Substitutions in a minibinder against Neodiprion lysozyme

Target, lysozyme from Neodiprion: MSGLIRRGLTATVILAILLTPDSISAKKYTRRELARGLMSLGVSKDDIAMWICIATHESGLDSDAINRCNDDSSWDHGLWQINDKYWVGRNRRGGACGFSAAEVRGDNLANAVQCVRYILDEHRRLQGDGWLAWSVYSDQRHCRGDLSSYVEGCF

Starting binder: SLKERIRQTIKNAVEAVREVRRDSKGEDEEDVLAKIERTVFVMRPGYKFEDVKEQLDELIASGEFDEEDQEILKILKKYLIKHAKRQGL

Predicted starting complex, target first:
């Protein structure tokens, strides 16, 4: 086994990075893209409309969204604005979900979904309604009643 | 009713804190306190601070809880007030 094979593998990795610049870029979802991603992760159709509604109002479907304006100096991250004081760690893995904030932003839908399901379950346990975790729902301003418009044309 | 939902939420939070304290024996105290603060954060959405504080004060005054649960109610009140001060309430 020559060092040429190992060095060729290294050069291939560098070239692949240069040829796929958009694979690391920020991702703003369409409703259809998010619905498909959620379905592939096993989210029920009944819940997909709610998750799209919440993400629409929290982030505008921008998976890299960051809100830095919380009064307690915490930040909210990604599609569903996951808080980095309680749920994730800002600069390293942490919080109740065990991810870093970077691990729940961008092209990390599986991690984000895992974390928001945990958040949902915690609020369901204490208040009987897990969706109260998101103020867009808990303030009764959005994401109530018939949500079919959020998934129109998505299936 | 709203009053009954808040009282039940507080009782659920008391049980959650009992579980944290039971399951976290031997852990660093600061890590345990962080879990308790998260419980207070989780119990508040959808309620006004004044309504939660009122029901918490009534439960503390009621005498219906044992010594451990009475201590937990006072801890929940401490963190509820701490959270409200950070929000300018």
């Amino acid at each position: 086994m020559s060092g040429l094979i190992r060095r060729g593998l290294t050069a291939t990795v560098i070239l692949a990075i240069l040829l796929t610049p958009d694979s690391i870029s920020a991702k703003k979802y369409t409703r259809r893209e998010l619905a498909r991603g959620l379905m592939s992760l096993g989210v029920s159709k009944d819940d997909i409309a709610m998750w799209i509604c919440i993400a629409t109002h929290e982030s505008g479907l921008d998976s890299d969204a960051i809100n830095r304006c919380n009064d307690d100096s915490s930040w909210d991250h990604g599609l569903w604005q996951i808080n980095d004081k309680y749920w994730v760690g800002r600069n390293r893995r942490g919080g109740a979900c065990g991810f870093s904030a970077a691990e729940v932003r961008g092209d990390n839908l599986a991690n984000a979904v895992q974390c928001v399901r945990y958040i949902l379950d915690e609020h369901r346990r204490l208040q009987g309604d897990g969706w109260l975790a998101w103020s867009v729902y808990s303030d009764q301003r959005h994401c109530r009643g018939d949500l079919s418009s959020y998934v129109e044309g998505c299936f | 009713s709203l009053k009954e939902r808040i009282r039940q939420t507080i009782k659920n939070a008391v049980e959650a804190v009992r579980e944290v304290r039971r399951d976290s024996k031997g852990e660093d105290e600061e890590d345990v306190l962080a879990k308790i603060e998260r419980t207070v954060f989780v119990m508040r959405p959808g309620y006004k601070f004044e309504d939660v504080k009122e029901q918490l004060d009534e439960l503390i005054a009621s005498g219906e809880f044992d010594e451990e649960d009475q201590e937990i109610l006072k801890i929940l009140k401490k963190y509820l007030i701490k959270h409200a001060k950070r929000q300018g309430l």

All structures and binding outcomes here were computed, not measured.

Round 1. F41L/G46S was predicted to be strongly detrimental. In the starting design, the first template, F41 in helix 2 packed against target Y86 and W87, while loop residue G46 grazed target S138. The variant could not be placed reliably, and either substitution could have been responsible.

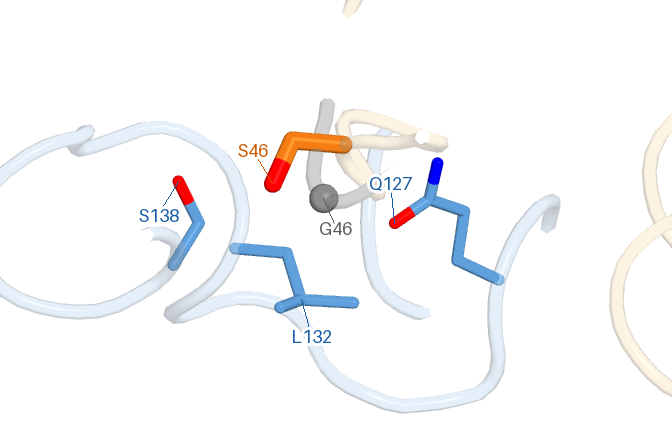
G46S overlaid on the template's pose near target Q127, L132 and S138, with the old side chain gray, the new one orange and target residues blue. Each close-up shows one of several predicted models, with close polar atoms joined by dashes; a bond that most other predictions lack is treated as absent in the text.

Round 2. Q87M sharply decreased the binder's predicted affinity. Q87, in helix 4, had only brushed target D71, yet the methionine variant had no dependable pose. So faint a contact did not explain the loss.

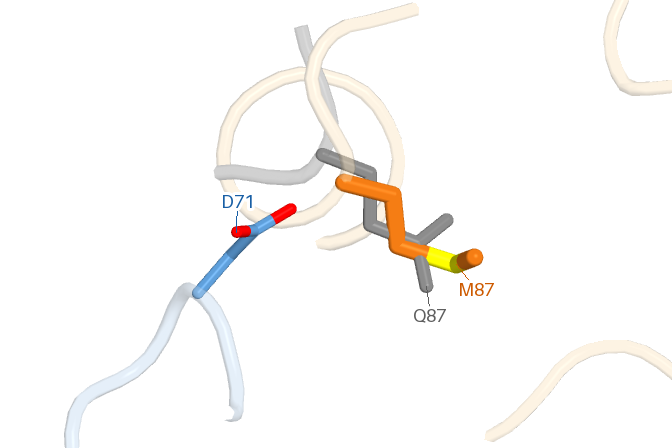
Q87M overlaid on the template's pose near target D71.

Round 3. V42Q/P45Q greatly reduced modelled binding. Binder V42 had nestled among target W87, E122, H123 and L126, while P45 lay against target L132 and made a backbone hydrogen bond to Q127. No convincing pose remained. A longer, polar side chain may have fitted valine's pocket poorly, though V42Q was not tested alone.

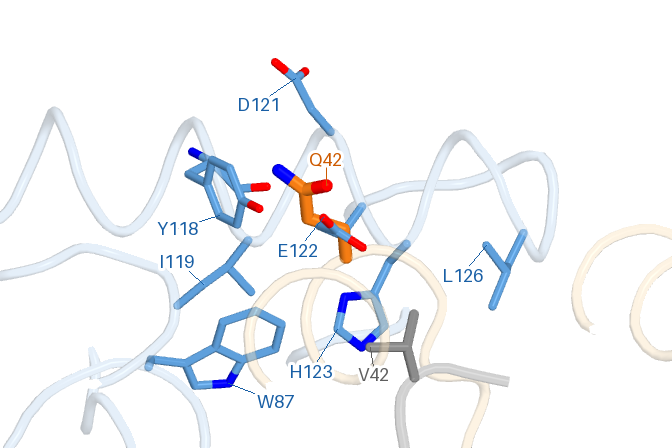
V42Q overlaid on the template's pose among target W87, E122, H123 and L126.

Round 4. The predicted affinity of F41V came out far behind the template's, with no reliable pose. This isolated binder position 41: a short, branched valine probably could not replace the broad ring that had covered target Y86 and W87.

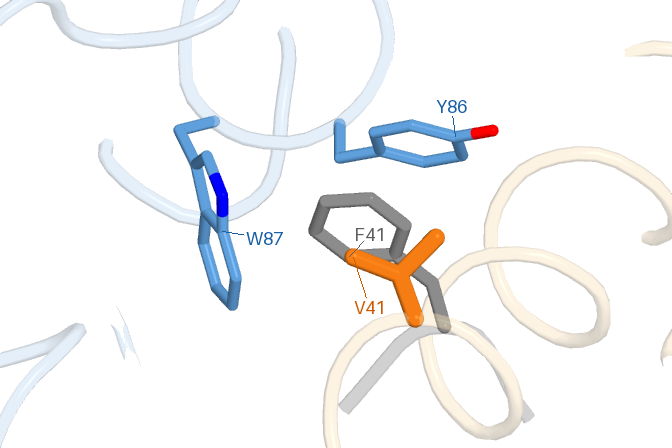
F41V beside target Y86 and W87.

Round 5. G46K/Q87F was computed to be highly detrimental. Binder G46 and Q87 had made only glancing contact with target S138 and D71, respectively, but the variant's placement became uncertain. Q87F alone might have sufficed, since another hydrophobic residue there had fared badly in round 2.

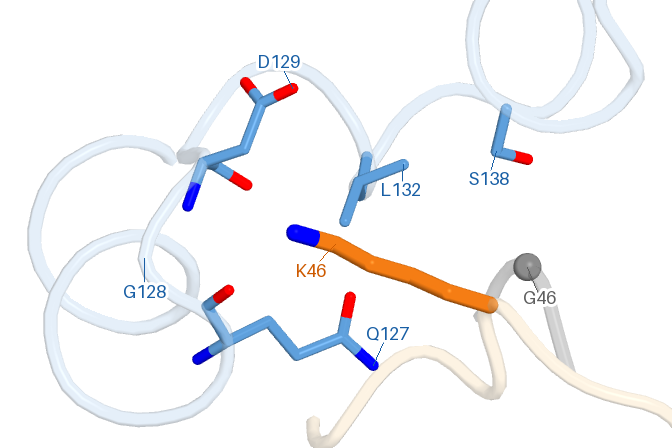
G46K overlaid on the template's pose near target Q127, L132 and S138.

Round 6. N12I/G46N lowered the expected affinity steeply and left no trustworthy pose. N12, in helix 1, had packed against target L126 and hydrogen-bonded to its backbone, a bond an isoleucine side chain cannot make. Replacing the binder's flexible G46 may also have strained its loop.

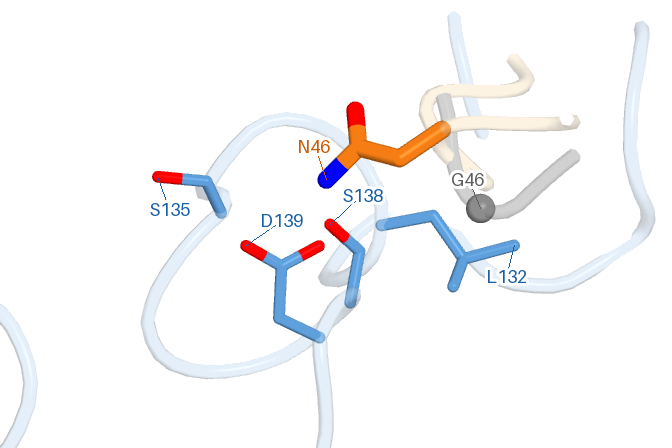
G46N overlaid on the template's pose near target L132, S135 and S138.

Round 7. T39I/P45A improved predicted binding and became the template. Like the threonine before it, binder I39 only skimmed target L126. A45 kept the backbone hydrogen bond to target Q127 but gave up proline's packing against L132, and binder E37 lost its salt bridge to target K85. These contacts did not account for the gain.

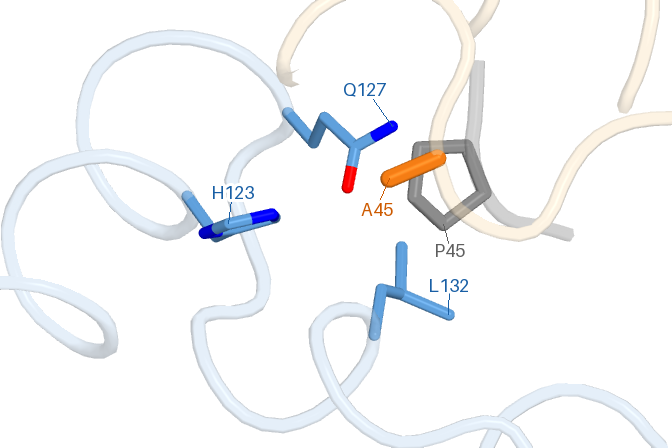
P45A near target H123, Q127 and L132.

Round 8. E19D/E37K came out about even in modelled affinity, so the template was kept. Binder E19 had by now only a faint contact with target R125, and the shorter D19 had no stable one. Binder position 37 grazed target Y86 as either glutamate or lysine, suggesting that neither glutamate was contributing much.

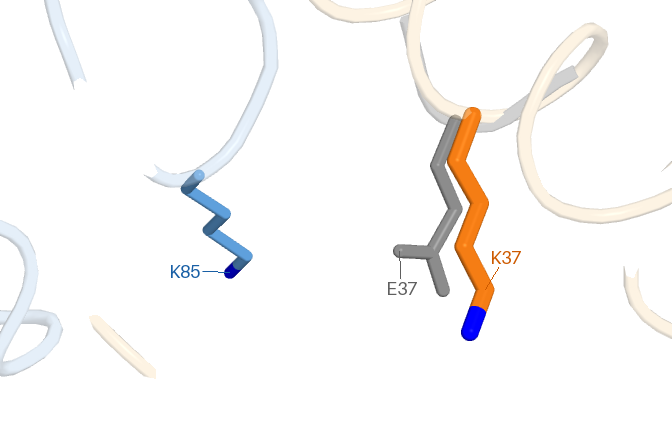
E37K near target K85.

Round 9. The computed verdict on N12F/R38F was strongly detrimental, and no clear pose emerged. Phenylalanine could not supply binder N12's hydrogen bond to the target L126 backbone. It may also have been too rigid to replace R38, which had stretched from helix 2 across target Y86, W87 and A96.

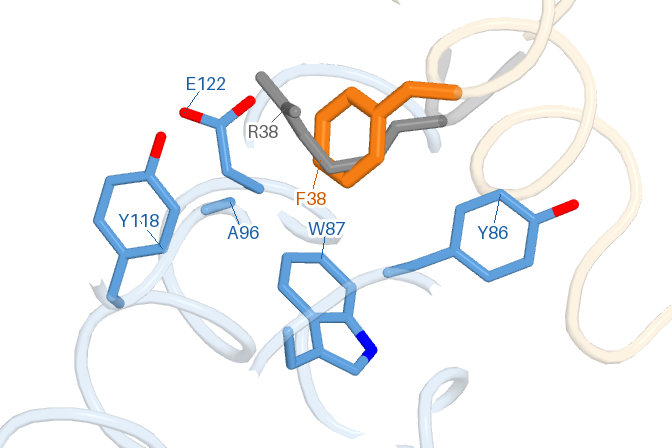
R38F near target Y86, W87, A96 and E122.

Round 10. I39F/R86Y decreased the predicted affinity. Binder F39 packed against target E122, where isoleucine had skimmed L126. Binder R86, in helix 4, had sat near the like-charged target K85, whereas Y86 in its place made no lasting contact. Binder R38 gained a salt bridge to target E122, but F41 lost its packing on target W87, which may have cost more.

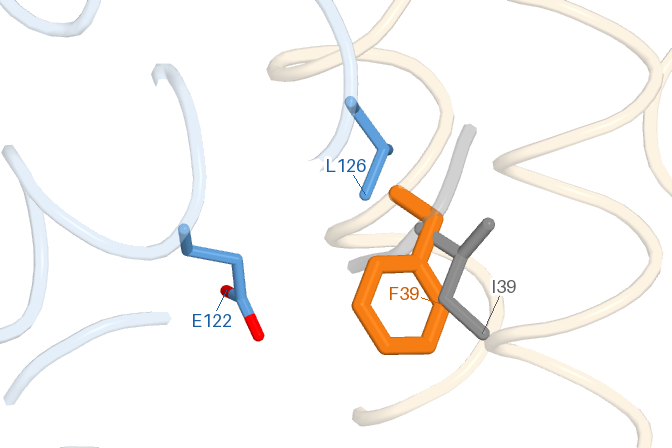
I39F beside target E122 and L126.

Round 11. G46Q/R86Y cut modelled binding substantially. Binder Q46 packed against target Q127 and L132, where glycine had brushed L132 and S138, and the new tyrosine only grazed target K85. Binder R38 again paired with target E122, but F41 left target W87 and A45 lost its backbone bond to Q127. The added loop packing apparently could not make up for these losses.

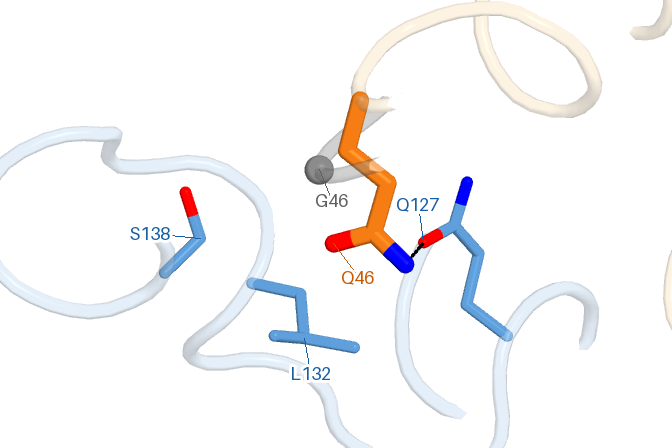
G46Q near target Q127, L132 and S138.

Round 12. R38F/F41I fell far behind the template in predicted affinity and could not be positioned with confidence. Both binder residues had rested on target Y86 and W87. As in round 4, a branched aliphatic residue at 41 probably covered these rings poorly, and R38F may have added to the loss.

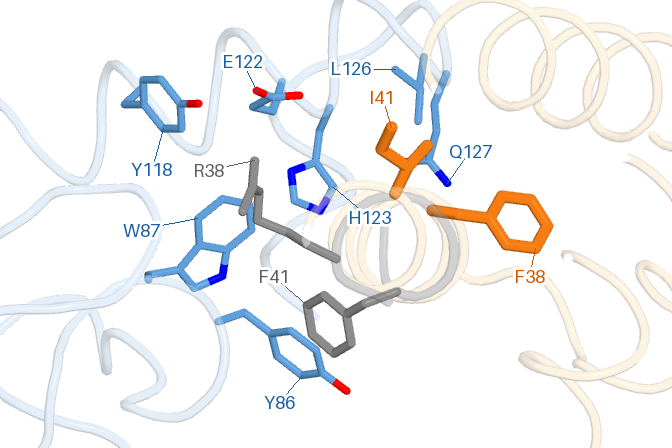
R38F/F41I overlaid on the template's pose near target Y86, W87 and E122.

Round 13. E19N/M43Q was predicted to be very detrimental, with no credible pose. Binder E19 had lightly touched target R125, and M43 had lightly touched target L126 and Q127, too little to explain the result. Since position 19 had tolerated aspartate in round 8, suspicion fell more on losing the hydrophobic methionine.

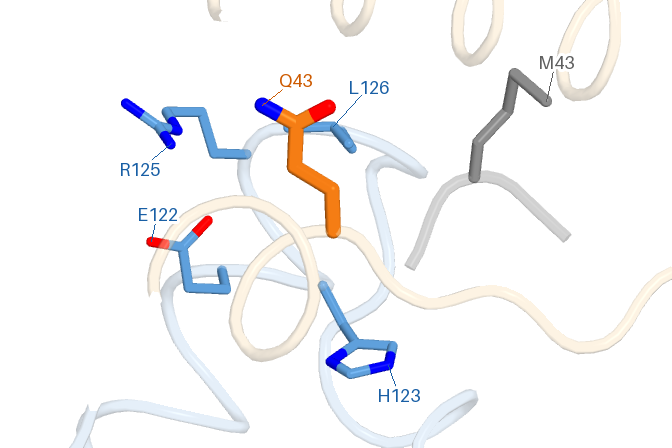
M43Q overlaid on the template's pose near target E122, H123, R125 and L126.

Round 14. R38E/I39L greatly decreased the binder's computed affinity. E38 kept contact with target A96 and hydrogen-bonded to its backbone, but lost arginine's packing on target Y86 and W87. Binder L39 packed more fully on target L126 than isoleucine had. The lost cover of the aromatic pair, and a negative charge near target E122, plausibly outweighed both gains.

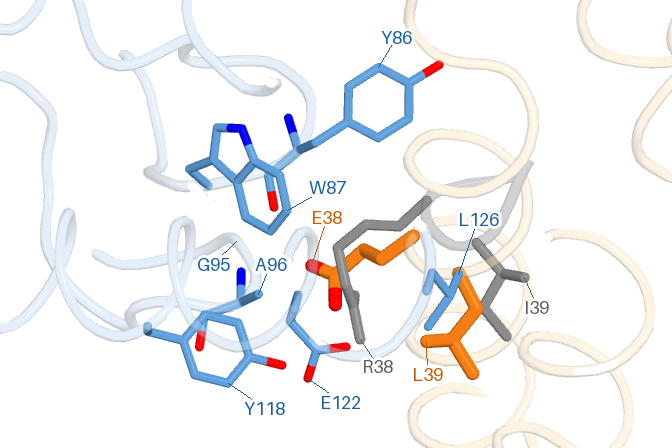
R38E/I39L near target Y86, W87, A96, E122 and L126.

Round 15. R86E improved predicted binding and was carried into the template. Binder R86 had placed a positive charge beside target K85, and glutamate formed a salt bridge with that lysine instead. Turning repulsion into attraction probably explained the gain. Tyrosine had also removed the charge, but offered no salt bridge and came only alongside other substitutions.

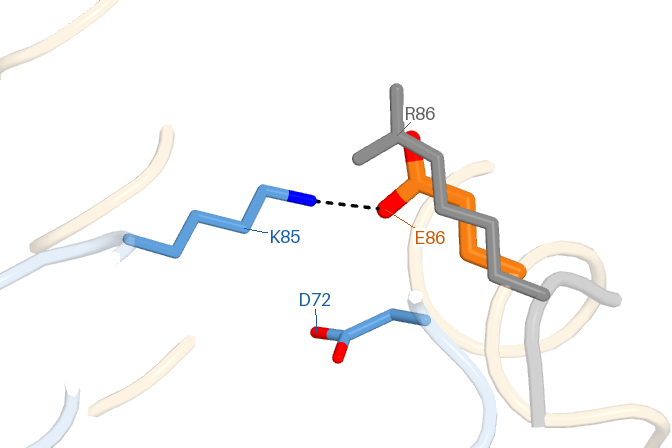
R86E near target D72 and K85.

Round 16. The modelled affinity of I39K/G46D came out well behind the template's, and its pose was unresolved. Charges replaced binder I39, at the edge of target L126, and G46, beside target S138. Those slight contacts explained little, but every variant lacking G46 had fared badly, hinting that the loop needed glycine's small size or backbone freedom.

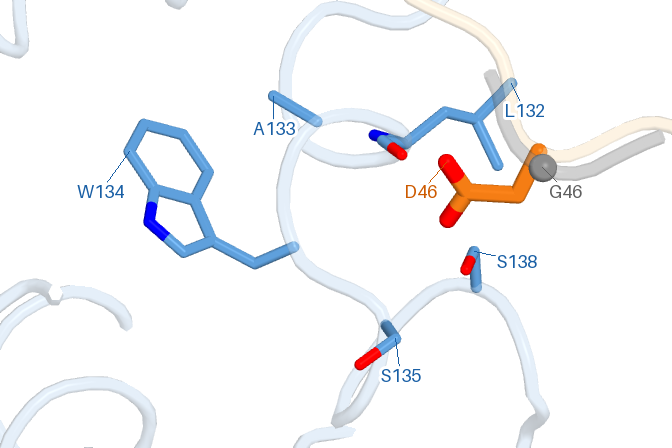
G46D overlaid on the template's pose near target L132, A133 and S138.

Round 17. A45T/Y47R was predicted to be beneficial and became the template. Binder T45 kept alanine's backbone bond to target Q127, hydrogen-bonded to target H123 and packed against H123 and A133. Binder R47 packed against and hydrogen-bonded to target Q127, which tyrosine had only brushed. Both substitutions added contacts, so neither could be given sole credit.

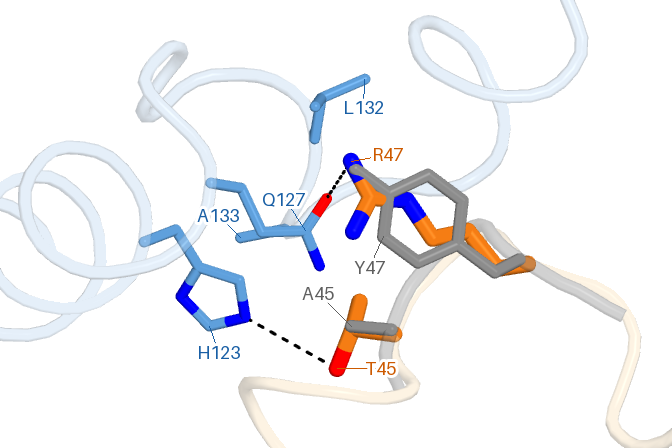
A45T/Y47R near target H123, Q127, L132 and A133.

The best design overall carried T39I/P45T/Y47R/R86E relative to the start. It was predicted to bind far better than the starting binder, with a confidently modelled interface.

Final binder: SLKERIRQTIKNAVEAVREVRRDSKGEDEEDVLAKIERIVFVMRTGRKFEDVKEQLDELIASGEFDEEDQEILKILKKYLIKHAKEQGL

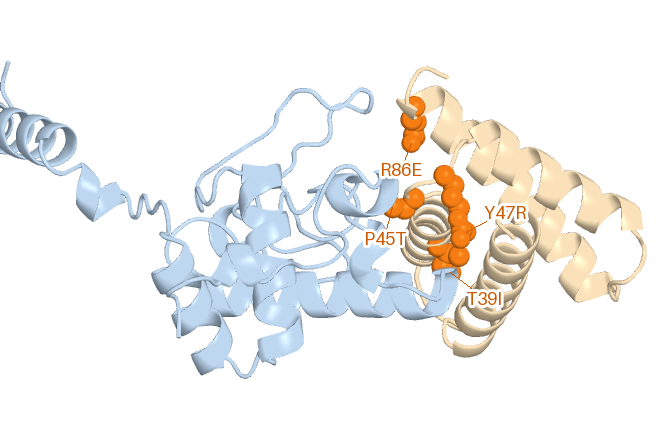
The final complex, with the target pale blue, the binder pale orange and side chains that differ from the start as orange spheres.

The predictions favored a binder whose helix 2 covered target Y86 and W87 with an aromatic F41 and a long R38, and set a compact, hydrophobic V42 among target W87, E122, H123 and L126. Around that core they favored hydrogen-bonding side chains: binder T9 and N12 to the backbone at target L126, T45 to target H123, and R47 to target Q127. In helix 4 they favored an acidic E86 opposite target K85 and a polar Q87, which in the final model hydrogen-bonded to target D72, while binder H83 bonded to target Y86. Binder E19 ended in a salt bridge with target R125, though positions 19 and 37 had tolerated change.

Single substitutions argued against valine at binder position 41, methionine at 87 and a positive charge at 86. Evidence from paired substitutions only also argued for keeping binder N12, R38, V42, M43 and G46, and against gaining new contacts at the expense of those with target W87 or Q127.